Reading a nanobody interface on an FCB group metal-binding protein

The surface this nanobody covers is built mostly from beta strands, with a helix and several loops at its margins. It belongs to a metal-binding protein from the FCB group of bacteria, and the sequence shown may be a single domain of that protein. Every complex here is a model, and every binding outcome is predicted rather than measured.

The target sequence: MTDGQRGRHRSSDKEGKRTIARLMSIPGVTAVVIGRSYGGKSLGRNRAVGDFKLQAKVRGGLKGVLQTSKGIQEIFIQVGEGAEEVARAIRDKF

The starting nanobody (VHH): EVQLLESGGGEVQPGGSLRLSCAASGFTFSSAFMSWYRQAPGKQREWVSTILNNGSTFYAESVKGRFTISRDNAKNTLYLQMSSLRAEDTAVYYCAKARREGIVVYLDGSQYWGQGTLVTVKP

A model of the two together, with the target as the first chain:
């Protein structure tokens, strides 16, 4: 079942926090690394706060970008084993 | 008590190389995510590089391809190999232990800093 509720809230970045929690819950993820933030930027049209876009495989993990209320947030996902399986889980659920 | 002691700074010509070291104590080094930051005169401190406990490395765009972060868990030591140095790399370099909340790690902040080591690249 893939119909996760994406919501917009007037308060803080609750949707971003929920997305981070969902990433943490994927089997194989050993850390979620909060990188640099960029204000005033967007992942694109029709993107909501909390949306996550996987960008690339990197050594030891995956790189992606999280939509926040103020812009975008680089996220690095450390993976022990099974990076392709983790990437597939991300594509299926985000 | 977390202690971080940087060394290896000095004066170098453009195009030169330098290796920085950071001796760490007071925490389980092999489990920590470690970073280098730098602060040039008159500028805000900026992130340079991070190495995760599994060896994964990340770099600021300005140093990518020229700097290499590494760690020796047996010696509780963090390194930064700098090459192709430029005048704009002149700064005090700081070793840092990354802030974390469980498995969430924040690269743009650290709970603990060393005293810094000065790198001067002659104009």
């Amino acid at each position: 079942m893939t119909d996760g509720q994406r919501g917009r809230h007037r308060s803080s970045d609750k949707e971003g926090k929920r997305t981070i929690a969902r990433l943490m819950s994927i089997p194989g993820v050993t850390a979620v690394v909060i990188g640099r933030s960029y204000g005033g930027k967007s992942l694109g049209r029709n993107r909501a706060v909390g949306d996550f876009k996987l960008q690339a495989k990197v050594r030891g993990g995956l790189k992606g970008v999280l939509q926040t209320s103020k812009g975008i947030q680089e996220i690095f996902i450390q993976v022990g084993e099974g990076a392709e399986e983790v990437a597939r889980a991300i594509r299926d659920k985000f | 008590e977390v202690q971080l002691l940087e060394s290896g700074g000095g004066e170098v010509q453009p195009g030169g190389s330098l290796r920085l070291s950071c001796a760490a104590s007071g925490f389980t080094f092999s489990s920590a995510f470690m970073s280098w930051y730098r602060q040039a005169p008159g500028k805000q401190r900026e992130w340079v590089s991070t190495i995760l406990n599994n060896g994964s490395t990340f770099y600021a765009e300005s140093v990518k391809g020229r700097f290499t972060i590494s760690r020796d868990n047996a010696k509780n030591t963090l390194y930064l190999q700098m090459s192709s140095l430029r005048a704009e790399d002149t700064a005090v370099y700081y070793c840092a232990k990354a802030r974390r909340e469980g498995i969430v790690v924040y690269l743009d902040g650290s709970q603990y800093w060393g005293q810094g080591t000065l790198v001067t690249v002659k104009p």

Numbering runs sequentially along each chain and follows no antibody scheme. At the start, the binder's CDR3 lies along a target strand, where Ile103, Val105 and Leu107 form backbone hydrogen bonds with the stretch from target Val32 to Ile34. Binder Phe33 in CDR1 rests on target Ala31, while CDR2 covers target Phe76 and Gln78.

What happens if we change binder Ile103 to His and Leu107 to Val? Predicted affinity is lower, so the starting design stays. Ile103 lies against target Met24, Thr30 and Ala31, and Leu107 against Val33 and Gly35. The variant cannot be placed reliably on the target, so its contacts are unknown, and neither substitution can be blamed alone.

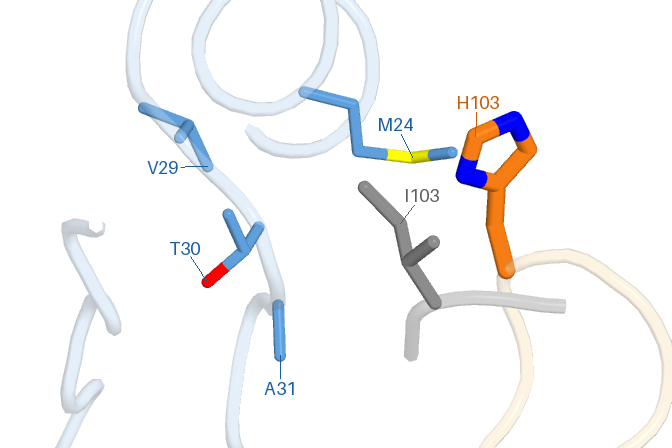
Ile103 to His, overlaid on the earlier pose, with the old side chain gray, the new one orange, and target Met24, Thr30 and Ala31 blue. In every panel, a dashed line is a polar contact in that particular model; some don't hold up in repeat predictions, and the text doesn't count them.

And if the only substitution is Ile103 to Gly? Computed binding goes up, and this becomes the best design so far. Glycine gives up the packing on target Met24, Thr30 and Ala31 but keeps the backbone hydrogen bond to Val32. Perhaps a side chain here hinders the close approach of the two backbones more than its packing helps.

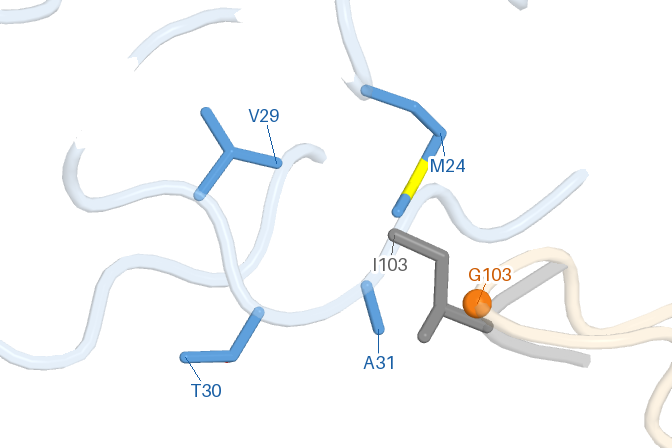
Ile103 to Gly beside target Met24, Thr30 and Ala31.

With Gly103 carried forward, how does Leu107 to Phe fare? It is a far poorer predicted binder. Leucine fits against target Val33 and Gly35 while its backbone bonds to Ile34. The variant has no dependable bound model, so we can only suspect that a rigid ring is too bulky here.

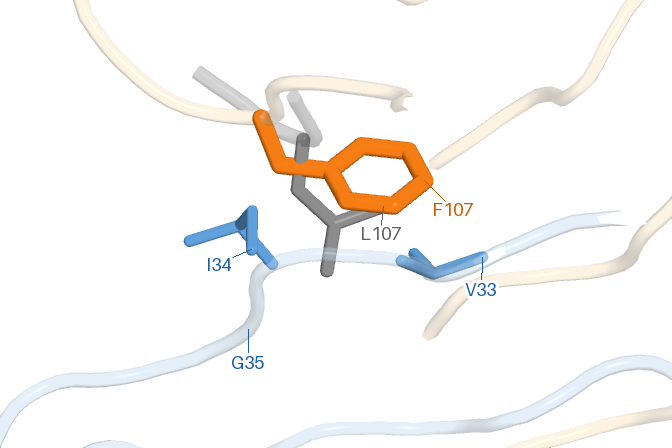
Leu107 to Phe near target Val33, Ile34 and Gly35.

What would you expect from Gly103 to Val? Predicted affinity is much lower. Glycine pairs with the backbone of target Val32, whereas with valine the binder's placement is uncertain. A branch so close to the main chain plausibly crowds that pairing.

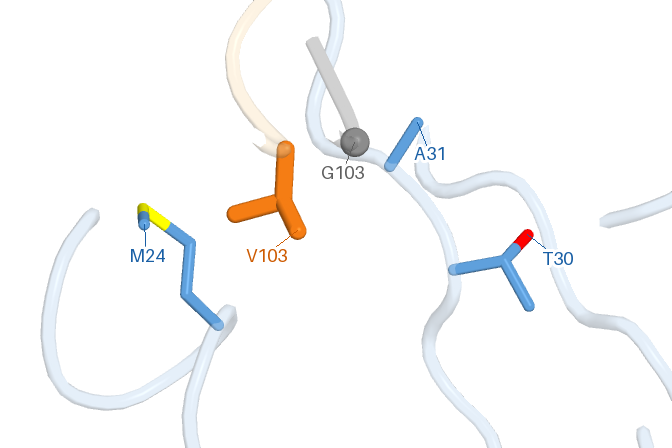
Gly103 to Val with target Met24, Thr30 and Ala31.

Suppose we combine Asn54 to Gly in CDR2 with Leu107 to Val in CDR3: what follows? The pair is predicted to destabilize the complex. Glycine removes the amide that lies against and hydrogen-bonds to target Gln78, and valine has less reach toward Val33 and Gly35. Either could matter, and no trustworthy pose emerges to help us choose.

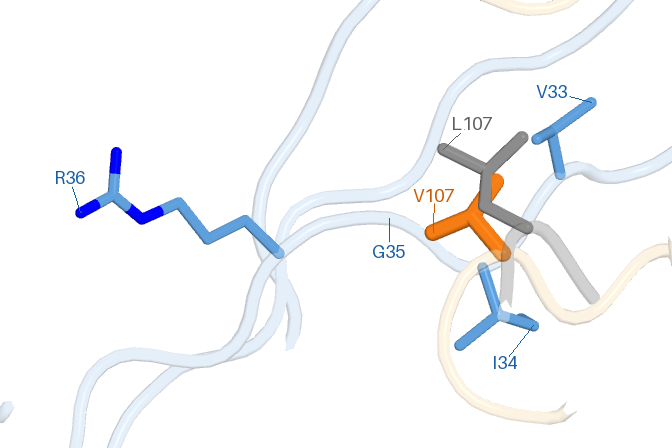
Leu107 to Val alongside target Val33 through Arg36.

How about an aromatic ring in CDR3, Gly103 to Phe? Computed binding goes down sharply. Phenylalanine might seem a natural partner for target Met24, but the model no longer settles on a clear arrangement. As with valine, we may infer interference with the backbone bond to target Val32.

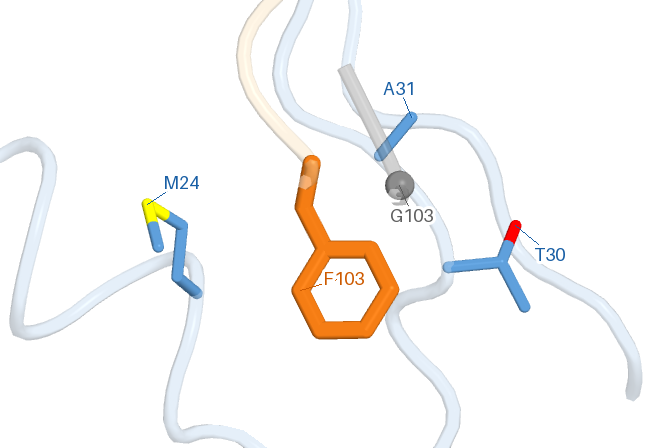
Gly103 to Phe next to target Met24, Thr30 and Ala31.

What do Asn54 to Gln and Gly109 to Glu do together? This variant is expected to be a stronger binder, and both substitutions are carried forward. In a shifted pose, the longer Gln54 keeps the contacts with target Gln78 and adds a hydrogen bond to Thr30. In CDR3, where Gly109 has no lasting contact, Glu109 forms a salt bridge with target Arg8. Both gains make chemical sense, but we cannot divide the credit.

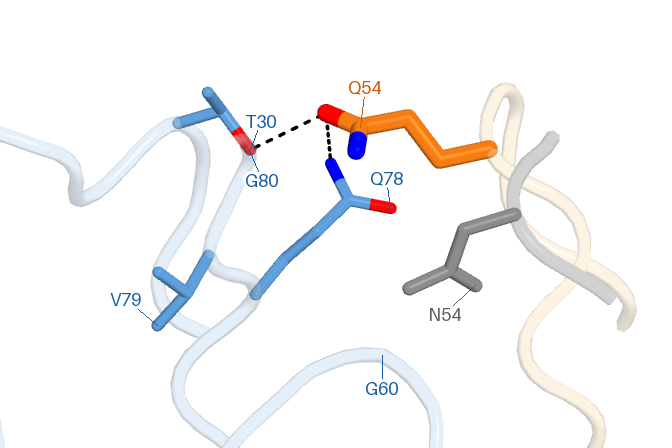
Asn54 to Gln among target Thr30, Gly60 and Gln78.

Next door in CDR3, what comes of Asp108 to Tyr? Predicted affinity is about the same, so Asp108 stays. The aspartate makes no consistent contact, while tyrosine leans on target Gly35 and Arg36 as the binder moves. The contacts do not explain why this extra packing brings no gain.

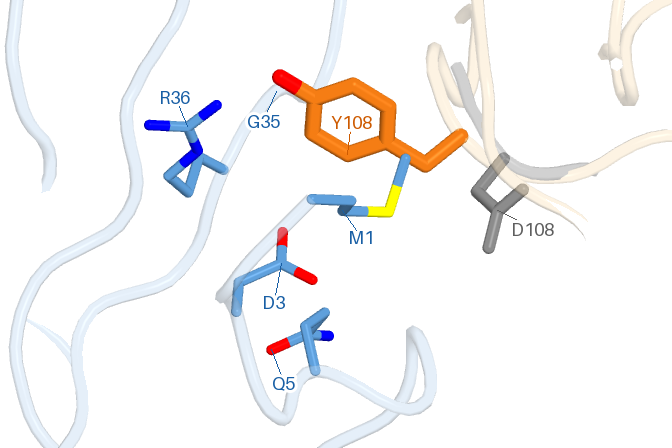
Asp108 to Tyr near target Gln5, Gly35 and Arg36.

Where do Phe33 to Tyr and Leu107 to Ile take us? They are predicted to destabilize the complex greatly. Ile107 keeps leucine's contacts with target Val33 and Ile34 and adds Gly35, but Tyr33 only grazes Ala31 and Gln78, where phenylalanine sits against Ala31. The binder shifts, losing the hydrogen bonds from Asn53 to target Gln78 and from Gln54 to target Thr30. Suspicion falls on the new hydroxyl, though the pair cannot prove it.

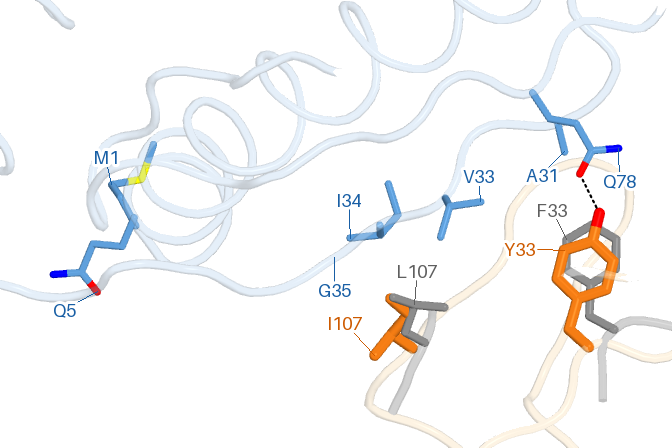
Leu107 to Ile and Phe33 to Tyr with target Ala31, Val33, Ile34, Gly35 and Gln78.

What if CDR2 takes larger side chains, Gln54 to Tyr and Phe58 to Trp? Computed binding drops steeply. Tryptophan extends the packing from target Phe76 to Val33 and Val58, while Tyr54 still touches Gln78 but loses the hydrogen bonds to it and to Thr30. The pose changes, and the added hydrophobic contact apparently fails to make up for what is disturbed.

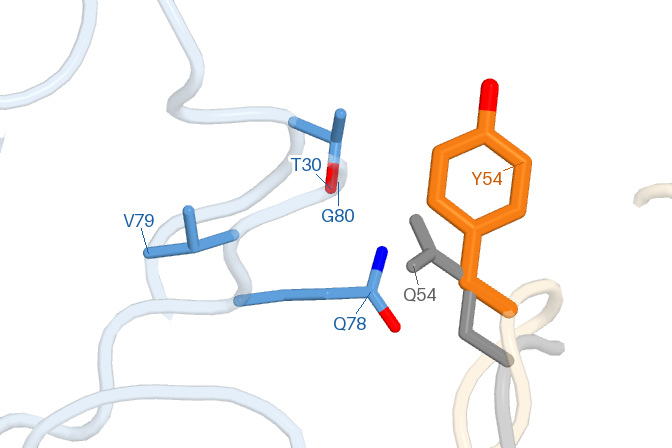
Gln54 to Tyr beside target Thr30, Gln78 and Val79.

How does the complex respond to Phe33 to Gln alone? The result is a poorer predicted binder. Glutamine finds no stable partner in place of the ring's contact with target Ala31. As the binder moves, Leu52 leaves target Phe76, and Asn53 and Gln54 lose their bonds to Gln78 and Thr30, respectively. This suggests that Phe33 helps hold CDR2 in position.

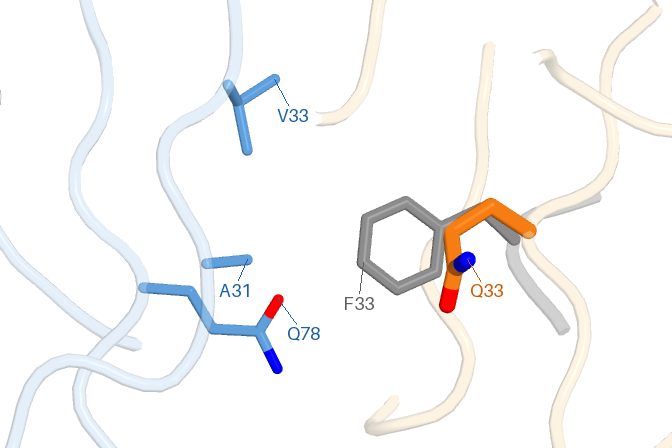
Phe33 to Gln near target Ala31, Val33 and Gln78.

What does a single hydroxyl do, in Phe58 to Tyr? Predicted affinity is far lower. Either ring lies on target Phe76, but with tyrosine the binder repositions: Phe33 comes off target Ala31, Leu52 comes off Phe76, and Asn53 loses its bond to Gln78. Accommodating a polar group on this hydrophobic patch may be what displaces them.

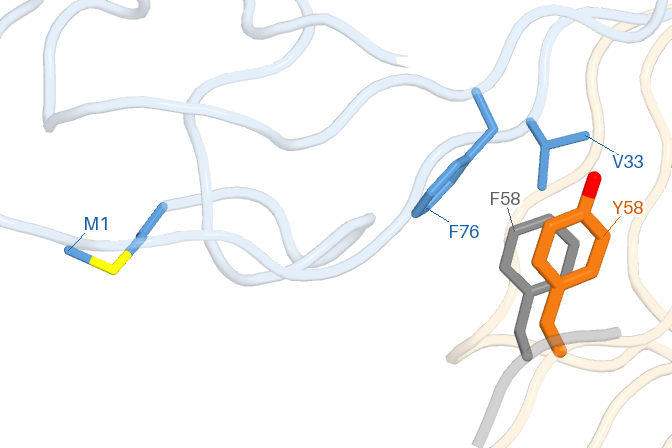
Phe58 to Tyr with target Met1, Val33 and Phe76.

Back in CDR3, what is your guess for Ser110 to Asp? It is predicted to stabilize the complex and joins the best design so far. Serine has no regular partner, whereas aspartate makes a salt bridge with target Arg10, the likeliest source of the gain. The pose also adjusts. Binder Phe33 gains target Val33, framework Trp47 gains Phe76, and Asn53 adds a backbone hydrogen bond to Gln78, while binder Leu52 and Ser56 leave Phe76 and Val104 leaves Ile34.

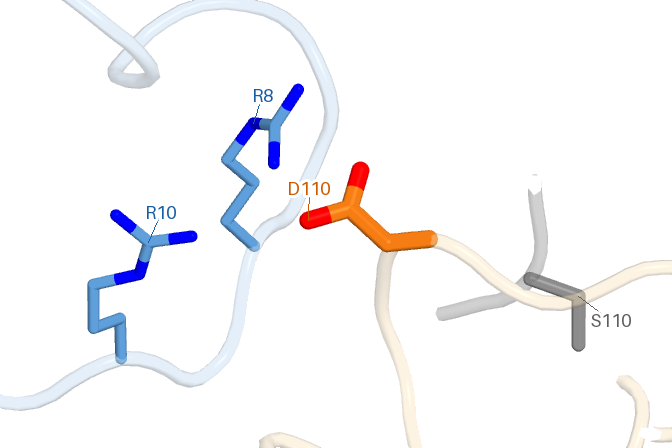
Ser110 to Asp near target Arg8 and Arg10.

How does a small polar side chain behave, with Gly103 to Thr? This is expected to be a much weaker binder. By now glycine forms backbone hydrogen bonds with target Thr30 and Val32. Threonine touches Met24 and keeps the Val32 bond but loses the one to Thr30, supporting the idea that close backbone pairing matters more here than packing.

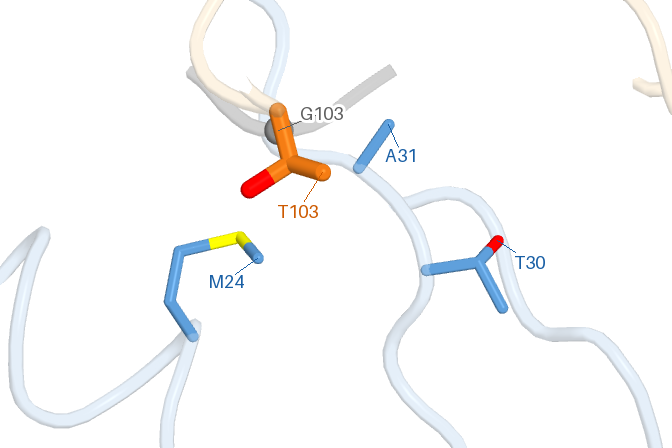
Gly103 to Thr beside target Met24, Thr30 and Ala31.

What about Leu52 to His together with Gly103 to Pro? Computed binding goes down a long way. In CDR2, histidine trades leucine's contacts with target Val33 and Gln78 for Phe76. Proline reaches Met24 and keeps the Val32 bond but loses Thr30, consistent with its lack of a backbone NH. In the altered pose, binder Val104 regains target Ile34, but Phe33, Trp47 and Asn53 give up contacts. Either substitution could be responsible.

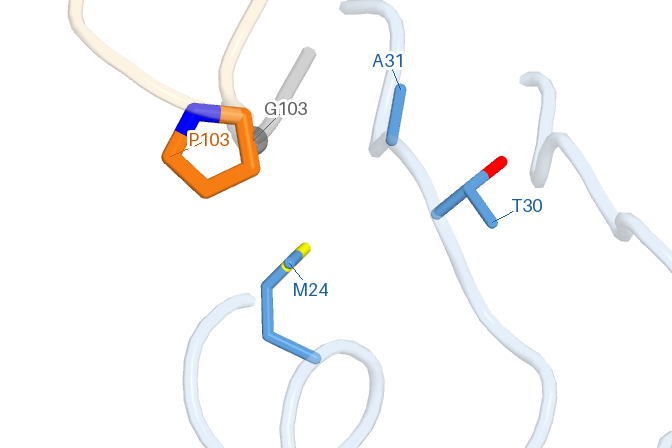
Gly103 to Pro near target Met24, Thr30 and Ala31.

And what do acids do in CDR2, with Leu52 to Asp and Asn53 to Glu? Predicted affinity is much lower. Both hydrogen-bond to target Gln78, but leucine's packing on Val33 and Gln78 disappears, as do the backbone bonds from binder positions 53 and 54 to Gln78. The shift also pulls Phe33 off target Ala31 and Trp47 off Phe76. Charge beside a hydrophobic patch is probably costly, although neither acid is tested alone.

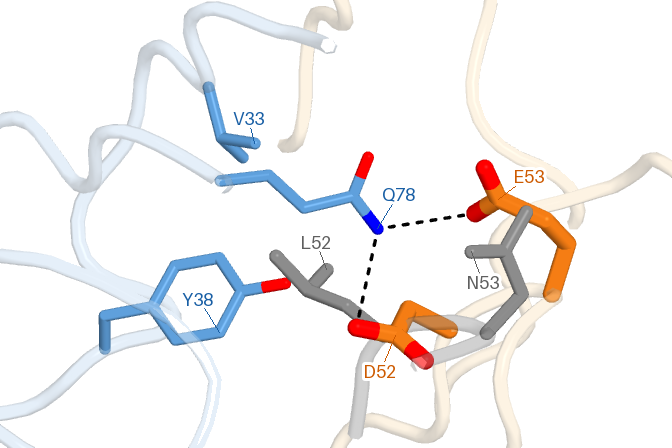
Leu52 to Asp and Asn53 to Glu with target Val33, Tyr38 and Gln78.

The best design overall carries Asn54 to Gln, Ile103 to Gly, Gly109 to Glu and Ser110 to Asp. It is a far better predicted binder than the start, and its interface is modeled with confidence.

Its sequence: EVQLLESGGGEVQPGGSLRLSCAASGFTFSSAFMSWYRQAPGKQREWVSTILNQGSTFYAESVKGRFTISRDNAKNTLYLQMSSLRAEDTAVYYCAKARREGGVVYLDEDQYWGQGTLVTVKP

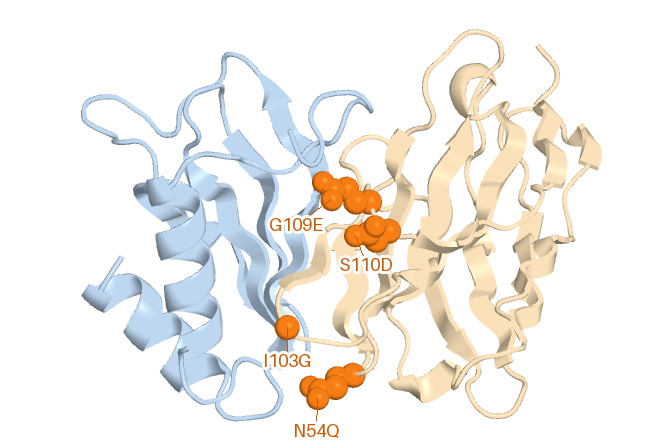
The whole final complex, with the target pale blue, the binder pale orange, and side chains that differ from the start as orange spheres.

So what does this target want? The predictions favor a CDR3 that pairs backbone to backbone with target Thr30, Val32 and Ile34, through binder Gly103, Val105 and Leu107. Glycine is preferred at 103, and no variant replacing Leu107 improves computed binding. Farther along, the predictions favor acids facing the target's basic loop. Glu109 and Asp110 both end up bridging to target Arg10, though only Asp110 is tested by itself.

Beside the paired strands, they favor hydrophobic Phe33, Trp47, Leu52 and Phe58 on the binder, covering the patch formed by target Ala31, Val33, Val58 and Phe76. Neutral amides at binder positions 53 and 54 engage target Gln78, and Ser56 bonds to the target backbone from Arg59 to Gly61. The predictions argue against a side chain at 103, an aromatic ring at 107, polar groups at 33 or 58 and, less certainly, polar replacements for Leu52. Extra packing appears to be worth little here when it comes at the cost of these hydrogen bonds.